Nanobody design against ferrous iron transport protein A from Eubacteriales

Target sequence: MQALTEIKPGESCTVKWMVTGARIAEWMEKHSITEGSRIRVIQNCMGDLIIGTEKEKVAVGREIAFRIKV

Starting nanobody, numbered sequentially along the chain rather than by an antibody scheme: QVQLQESGGGLVQAGGSLRLSCAASGNVSRIYTTGWYRQAPGKERELVASIRSSGSTLYADSVKGRFTISRDNAKNTVYLQMNSLKPEDTAVYYCAALYVEKRLSPGLYSGADYYWGQGTQVTVSS

The structures here are computed, so every effect on binding is a prediction, not a measurement.

1. The first candidate mutates the nanobody's arginine 52 to tyrosine, tyrosine 59 to phenylalanine and tyrosine 114 to leucine, and is predicted to bind about as well as the starting design. In CDR2, Arg52 forms salt bridges with target Asp48 and Glu63 but lies near the like-charged target Arg62. Tyr52 instead hydrogen-bonds to Asp48 and Arg62, perhaps trading lost attraction for relieved repulsion. Position 59 stays peripheral. In CDR3, Leu114 keeps the tyrosine's packing on target Gln43 but loses Cys45 and Ile50. The starting design remains the current lead.

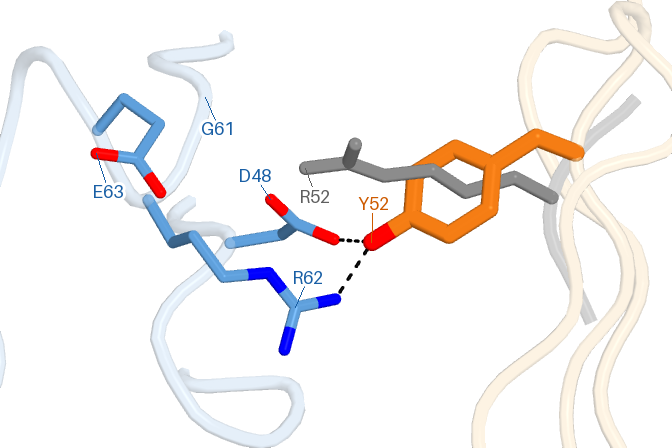
Arginine 52 to tyrosine beside target Asp48, Arg62 and Glu63, with the old side chain gray, the new one orange and the target's residues blue. The close-ups each come from a single predicted structure, whose polar contacts are dashed; some don't hold up in repeat predictions, and the text doesn't count them.

2. With glycine 107 to leucine and alanine 112 to proline, both in CDR3, the predicted effect is positive. Leu107 keeps the glycine's backbone hydrogen bond to target Gly61 and adds packing on Gly61 and the helical Glu63 and Ile64. Pro112 covers target Ile50, Lys57, Val58 and Ala59 as alanine did, although the backbone bonds from binder positions 111 and 112 to Lys57 disappear. Elsewhere, binder Thr33 and Tyr37 engage target Met46 while Leu58 leaves it. Added burial and a stiffer loop may both contribute. This becomes the current lead.

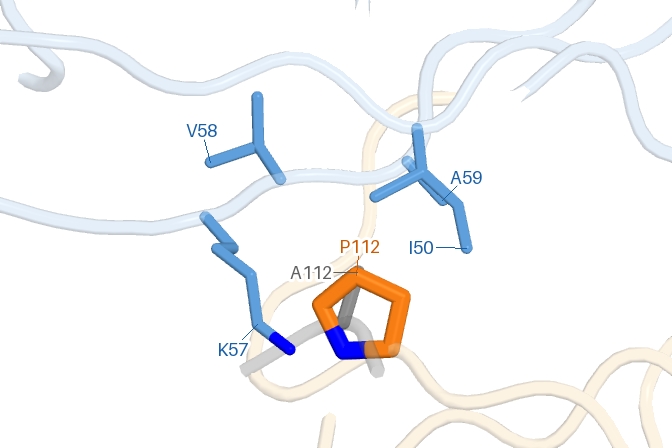
Alanine 112 to proline against target Ile50, Lys57, Val58 and Ala59.

3. Changing proline 106 to lysine and leucine 108 to histidine gives a candidate predicted to bind much worse, with no reliable bound arrangement. In the current lead, Pro106 only grazes target Ile64, whereas Leu108 rests on target Trp27 and Met28 in a helix and Val58 in a strand. Polar histidine probably suits that greasy patch poorly, though losing proline's rigidity could also matter. Neither mutation is kept.

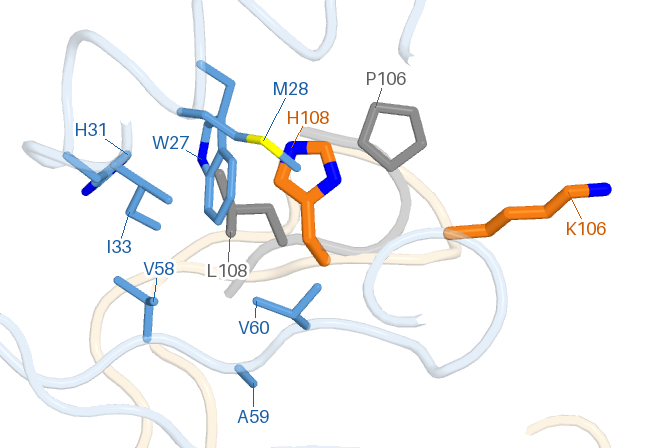
Leucine 108 to histidine and proline 106 to lysine, with target Trp27, Met28, His31 and Val58.

4. The next candidate combines leucine 104 to valine, proline 106 to leucine and leucine 108 to phenylalanine. Its predicted effect is strongly negative, and it is set aside. The model cannot place it with confidence, so we must reason from the old contacts. Valine may fall short of target His31, which binder Leu104 reaches, and a rigid ring may not fit Leu108's site. All the new side chains are nonpolar, which suggests that shape matters too.

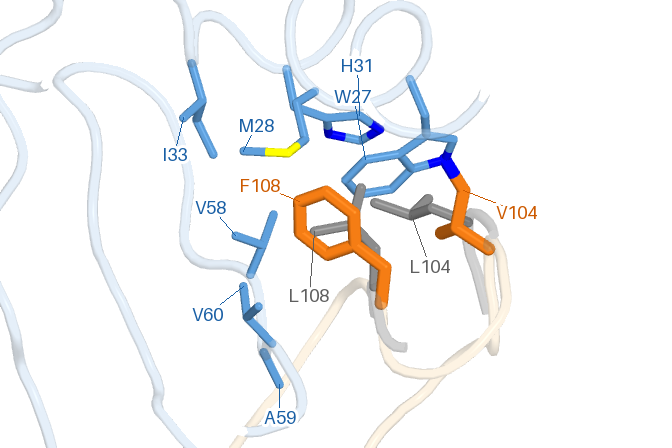
Leucine 108 to phenylalanine and leucine 104 to valine, with target Trp27, Met28, His31 and Val58.

5. Serine 50 to leucine, leucine 98 to phenylalanine and tyrosine 114 to glycine are together predicted to bind far worse. No dependable complex emerges. In the current lead, which is unchanged, Ser50 in CDR2 lies against target Met46, Leu98 in CDR3 against Cys45 and Ile50, and Tyr114 against Gln43 and Cys45. Larger side chains at 50 and 98 may crowd this surface, while glycine leaves nothing to reach Gln43.

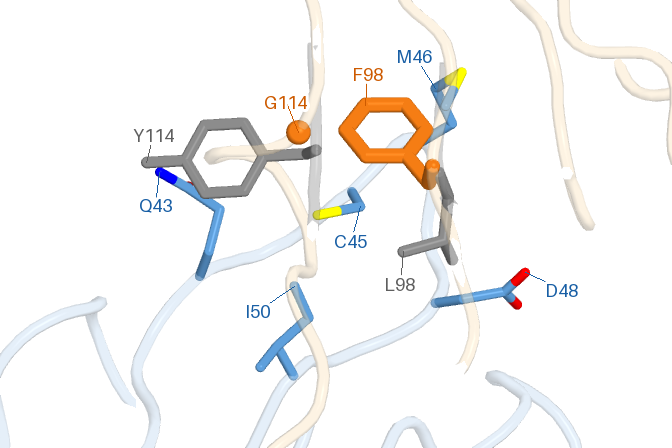
Leucine 98 to phenylalanine and tyrosine 114 to glycine, overlaid on the earlier pose near target Gln43, Cys45, Met46 and Ile50.

6. For threonine 34 to leucine in CDR1 with tyrosine 109 to leucine in CDR3, the predicted effect is large and negative. Position 34 is marginal to target Met46 before and after. Leu109 retains the backbone hydrogen bond to target Ala59 and adds packing there, and binder Tyr37 and Ser50 gain bonds to the target backbone at Asn44 and Met46, respectively. These contacts do not explain the decline. Both mutations are dropped.

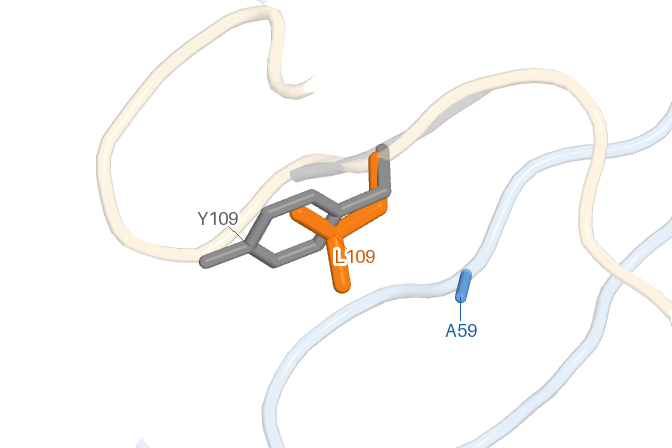
Tyrosine 109 to leucine beside target Ala59.

7. A candidate carrying glycine 35 to tyrosine, leucine 98 to tryptophan and leucine 108 to alanine is predicted to bind much worse and is discarded. Its position on the target is uncertain. Binder Gly35 sits at the fringe of target Met46, and Leu98 covers target Cys45 and Ile50, so large rings at these positions could obstruct the approach. Alanine at 108 poses the opposite problem, since it probably cannot span target Trp27, Met28 and Val58.

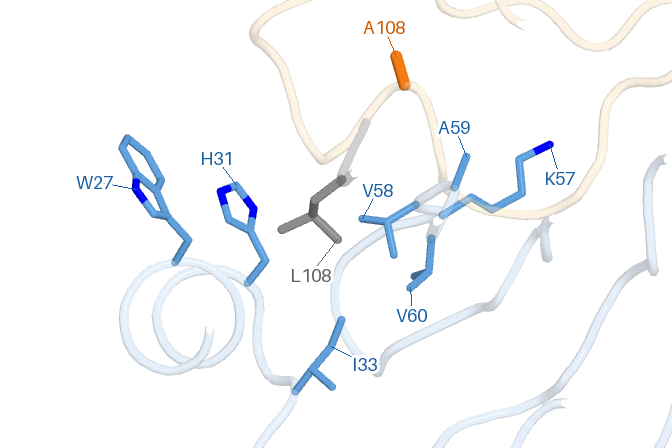
Leucine 108 to alanine, superimposed on the earlier pose near target Trp27, His31, Val58 and Val60.

8. Returning leucine 107 to glycine while changing tyrosine 109 to phenylalanine has a negative predicted effect. Both positions keep their backbone hydrogen bonds, and Phe109 adds packing on target Ala59. Gly107, however, gives up the packing on target Gly61, Glu63 and Ile64, and binder Leu98 loses target Cys45. Read with candidate 2, this suggests that the leucine side chain is useful, although it is not tested alone. The current lead stands.

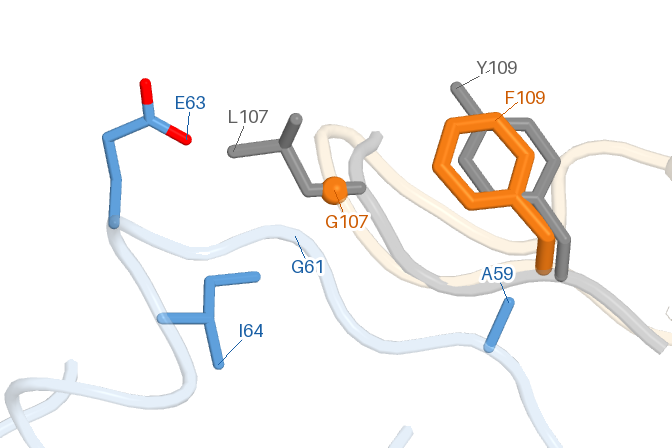
Leucine 107 to glycine and tyrosine 109 to phenylalanine, with target Ala59, Gly61, Glu63 and Ile64.

9. Here the mutations are serine 56 to alanine, leucine 108 to phenylalanine and proline 112 to asparagine. The candidate is predicted to bind far worse, without a trustworthy binding geometry, and is not kept. Ser56 in CDR2 only brushes target Arg62, so the others are likelier causes. Phenylalanine again displaces Leu108 from its hydrophobic site, and asparagine puts a polar amide where Pro112 covers target Ile50, Val58 and Ala59.

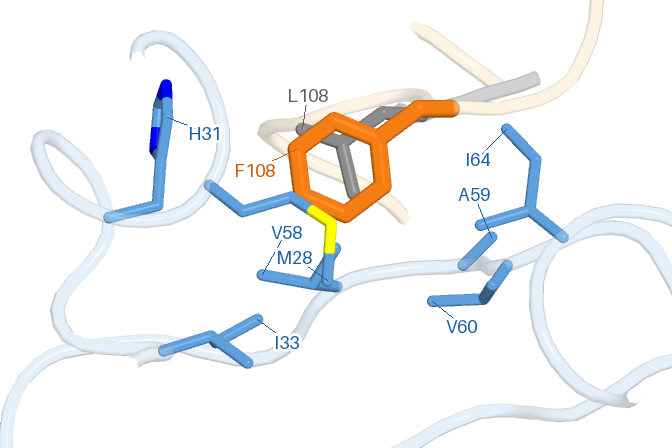
Leucine 108 to phenylalanine among target Met28, His31, Ile33, Val58 and Val60.

10. The predicted effect of threonine 33 to phenylalanine, arginine 52 to tryptophan and serine 110 to lysine is strongly negative. Modeling yields no convincing complex. Phenylalanine adds bulk where Thr33 in CDR1 already meets target Met46, tryptophan cannot form Arg52's salt bridges, and Lys110 brings positive charge near target Lys57. Because uncharged tyrosine is tolerated at 52 in candidate 1, lost charge alone is an unlikely explanation. None is carried forward.

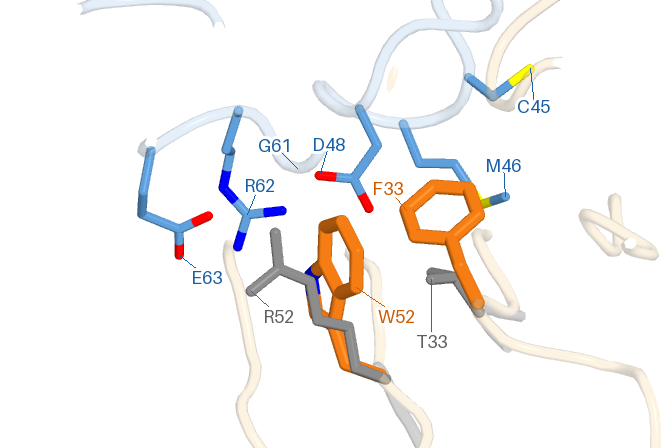
Arginine 52 to tryptophan and threonine 33 to phenylalanine, placed on the earlier pose near target Met46, Asp48, Arg62 and Glu63.

11. With threonine 34 to methionine, serine 105 to glycine and tyrosine 109 to phenylalanine, the nanobody is predicted to bind better. Phe109 keeps the backbone bond to target Ala59 and adds packing on it. Met34 remains marginal to target Met46, Gly105 largely gives up the serine's contact with target Trp27, and binder Leu107 stops packing on Gly61. The contacts explain little, especially as Phe109 also appears in candidate 8; a better loop conformation is one possibility. All three mutations enter the current lead.

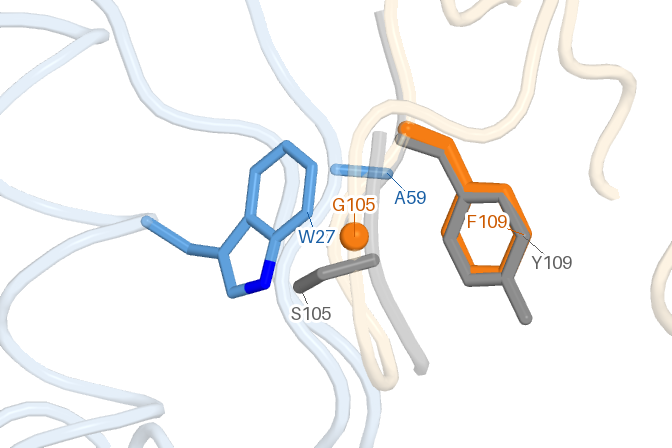
Tyrosine 109 to phenylalanine and serine 105 to glycine, with target Trp27 and Ala59.

12. Tyrosine 32 to phenylalanine in CDR1 and alanine 97 to glycine in CDR3 give a candidate predicted to bind much worse. Before and after, these positions only skim target Asp48 and Met46, respectively, although binder Ala96 loses its packing on Met46. That seems too little to account for the drop. The missing hydroxyl or methyl group may help support the nanobody's own loops. The current lead keeps both original residues.

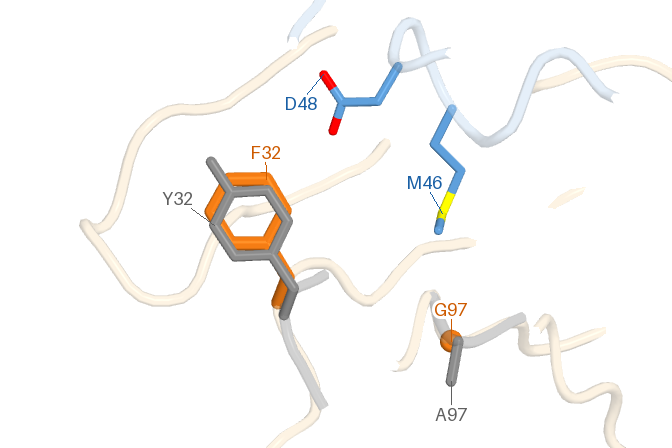
Tyrosine 32 to phenylalanine and alanine 97 to glycine near target Met46 and Asp48.

13. Mutating arginine 30 to asparagine and tyrosine 114 to serine has a positive predicted effect. Position 30 in CDR1 makes no lasting contact with the target in either form. Tyr114 packs on target Gln43, Cys45 and Met46, and Ser114 exchanges this for a hydrogen bond to Gln43. A small hydroxyl side chain may suit that polar strand residue, though an indirect contribution from Asn30 is possible. This candidate takes over as the current lead.

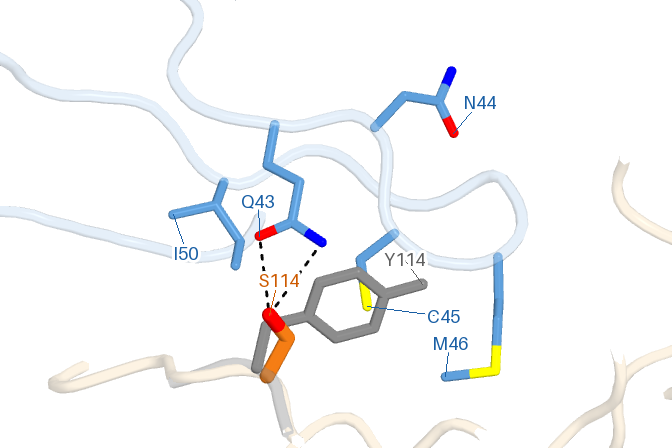
Tyrosine 114 to serine beside target Gln43, Cys45 and Met46.

14. Leucine 107 to arginine, paired with phenylalanine 109 to isoleucine, is predicted to bind far worse, and no bound orientation is well supported. Arginine might seem a partner for target Glu63, but Leu107 also covers the nonpolar Ile64, where a charge may be costly. Isoleucine replaces the ring that lies on target Ala59. Together with Leu109 in candidate 6, this hints at an aromatic preference. Neither mutation is retained.

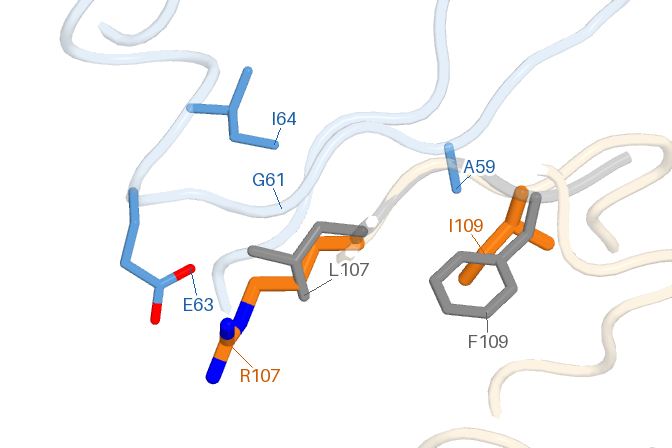
Leucine 107 to arginine and phenylalanine 109 to isoleucine, with target Ala59, Gly61, Glu63 and Ile64.

15. Within CDR3, lysine 102 to isoleucine, glycine 105 to serine and aspartate 113 to tyrosine have a large negative predicted effect, leaving the binding mode unresolved. In the current lead, Lys102 and Asp113 have no persistent target partner, and Gly105 is just within reach of target Trp27. Earlier leads tolerate serine at 105. The contacts offer no explanation, but replacing charged residues with hydrophobic ones could alter the loop's shape. The current lead stays.

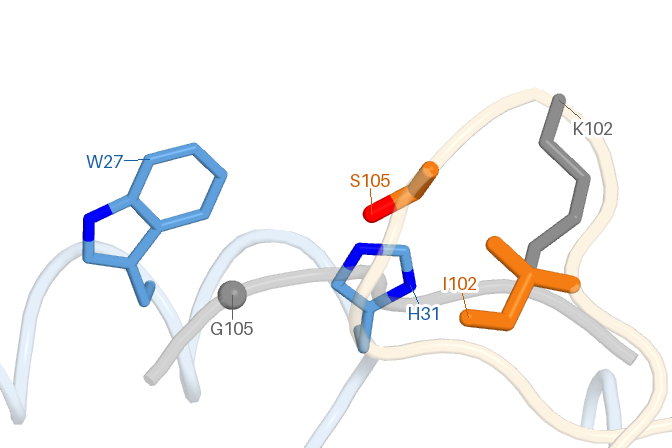
Lysine 102 to isoleucine and glycine 105 to serine, laid over the earlier pose near target Trp27 and His31.

16. A candidate with arginine 52 to lysine, leucine 104 to arginine and serine 114 to arginine is predicted to bind much worse. Lys52 keeps the salt bridge to target Asp48 but loses Glu63 and, unlike the earlier tyrosine, still presents a like charge to target Arg62. Arg104 packs on target His31 as leucine did, while Arg114 keeps the bond to target Gln43 and adds packing on Gln43 and Cys45. Extra positive charge near these uncharged partners may outweigh that gain. The mutations are not adopted.

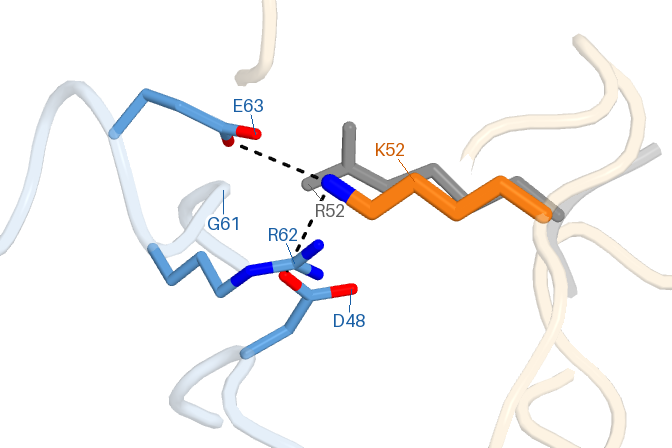
Arginine 52 to lysine among target Asp48, Arg62 and Glu63.

17. For serine 50 to tyrosine, leucine 58 to threonine and leucine 104 to phenylalanine, the predicted effect is strongly negative. In CDR2, Tyr50 loses the serine's contact with target Met46, and Thr58 loses the leucine's contact with target Arg62. Phe104 still meets target His31, but hydrogen bonds from binder Pro112 to target Lys57 and from Ser114 to target Gln43 vanish. Such scattered losses suggest that the whole nanobody sits less snugly. The current lead is unchanged.

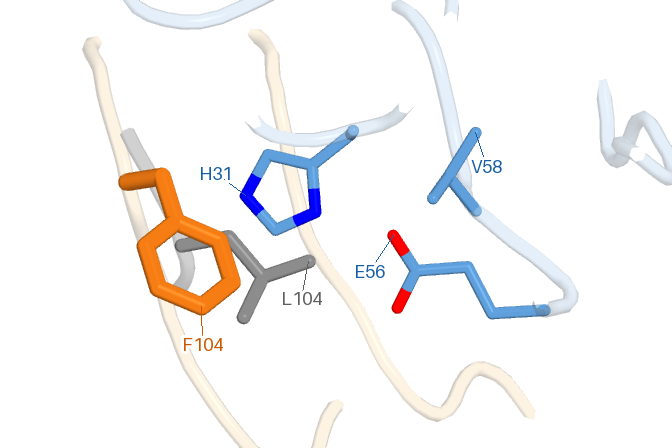
Leucine 104 to phenylalanine near target His31, Glu56 and Val58.

The best design overall is candidate 13, which carries Asn30, Met34, Gly105, Leu107, Phe109, Pro112 and Ser114. It is predicted to bind far better than the starting nanobody, and its interface is modeled with confidence.

Final sequence: QVQLQESGGGLVQAGGSLRLSCAASGNVSNIYTMGWYRQAPGKERELVASIRSSGSTLYADSVKGRFTISRDNAKNTVYLQMNSLKPEDTAVYYCAALYVEKRLGPLLFSGPDSYWGQGTQVTVSS

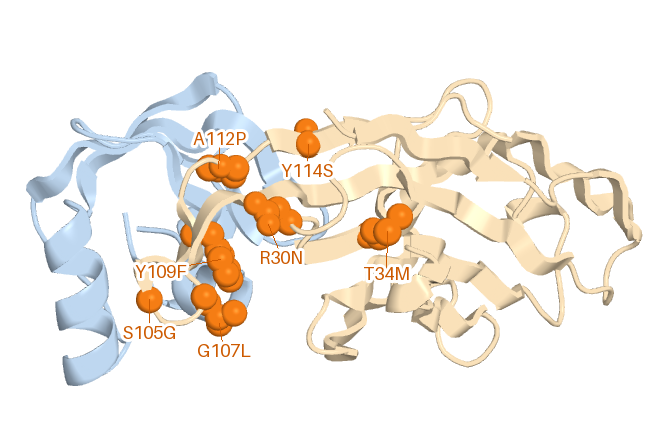
The final complex, with the target pale blue, the nanobody pale orange and the side chains that differ from the start as orange spheres.

The predictions favor a CDR3 that hydrogen-bonds through its backbone to target Ala59 and Gly61 and covers the surrounding surface with well-fitting nonpolar side chains. In the final design, Leu108 sits on target Met28, His31 and Val58, and every candidate that replaces it loses a reliable bound structure. Around it, the favored residues are leucine at 104 for target His31, proline at 106 for Ile24 and Trp27, leucine at 107 for Glu63 and Ile64, phenylalanine at 109 for Ala59, and proline at 112 for Ile50 and the Lys57 to Ala59 strand.

Target Met46 provides another anchor, surrounded by binder Thr33, Tyr37, Leu47, Ser50 and Ala96, with Leu98 nearby on target Cys45 and Ile50. At the polar margins, the models favor serine at 114 for target Gln43 and arginine at 52 for target Asp48 and Glu63, with tyrosine a possible alternative at 52. Leu58 supplies packing on target Arg62.

The predictions argue against added bulk at binder positions 33, 35, 50 and 98, new positive charge along CDR3, and treating residues with little target contact as free to change. Every candidate carries several mutations, so these preferences are inferred from combinations, and no single residue's effect is established.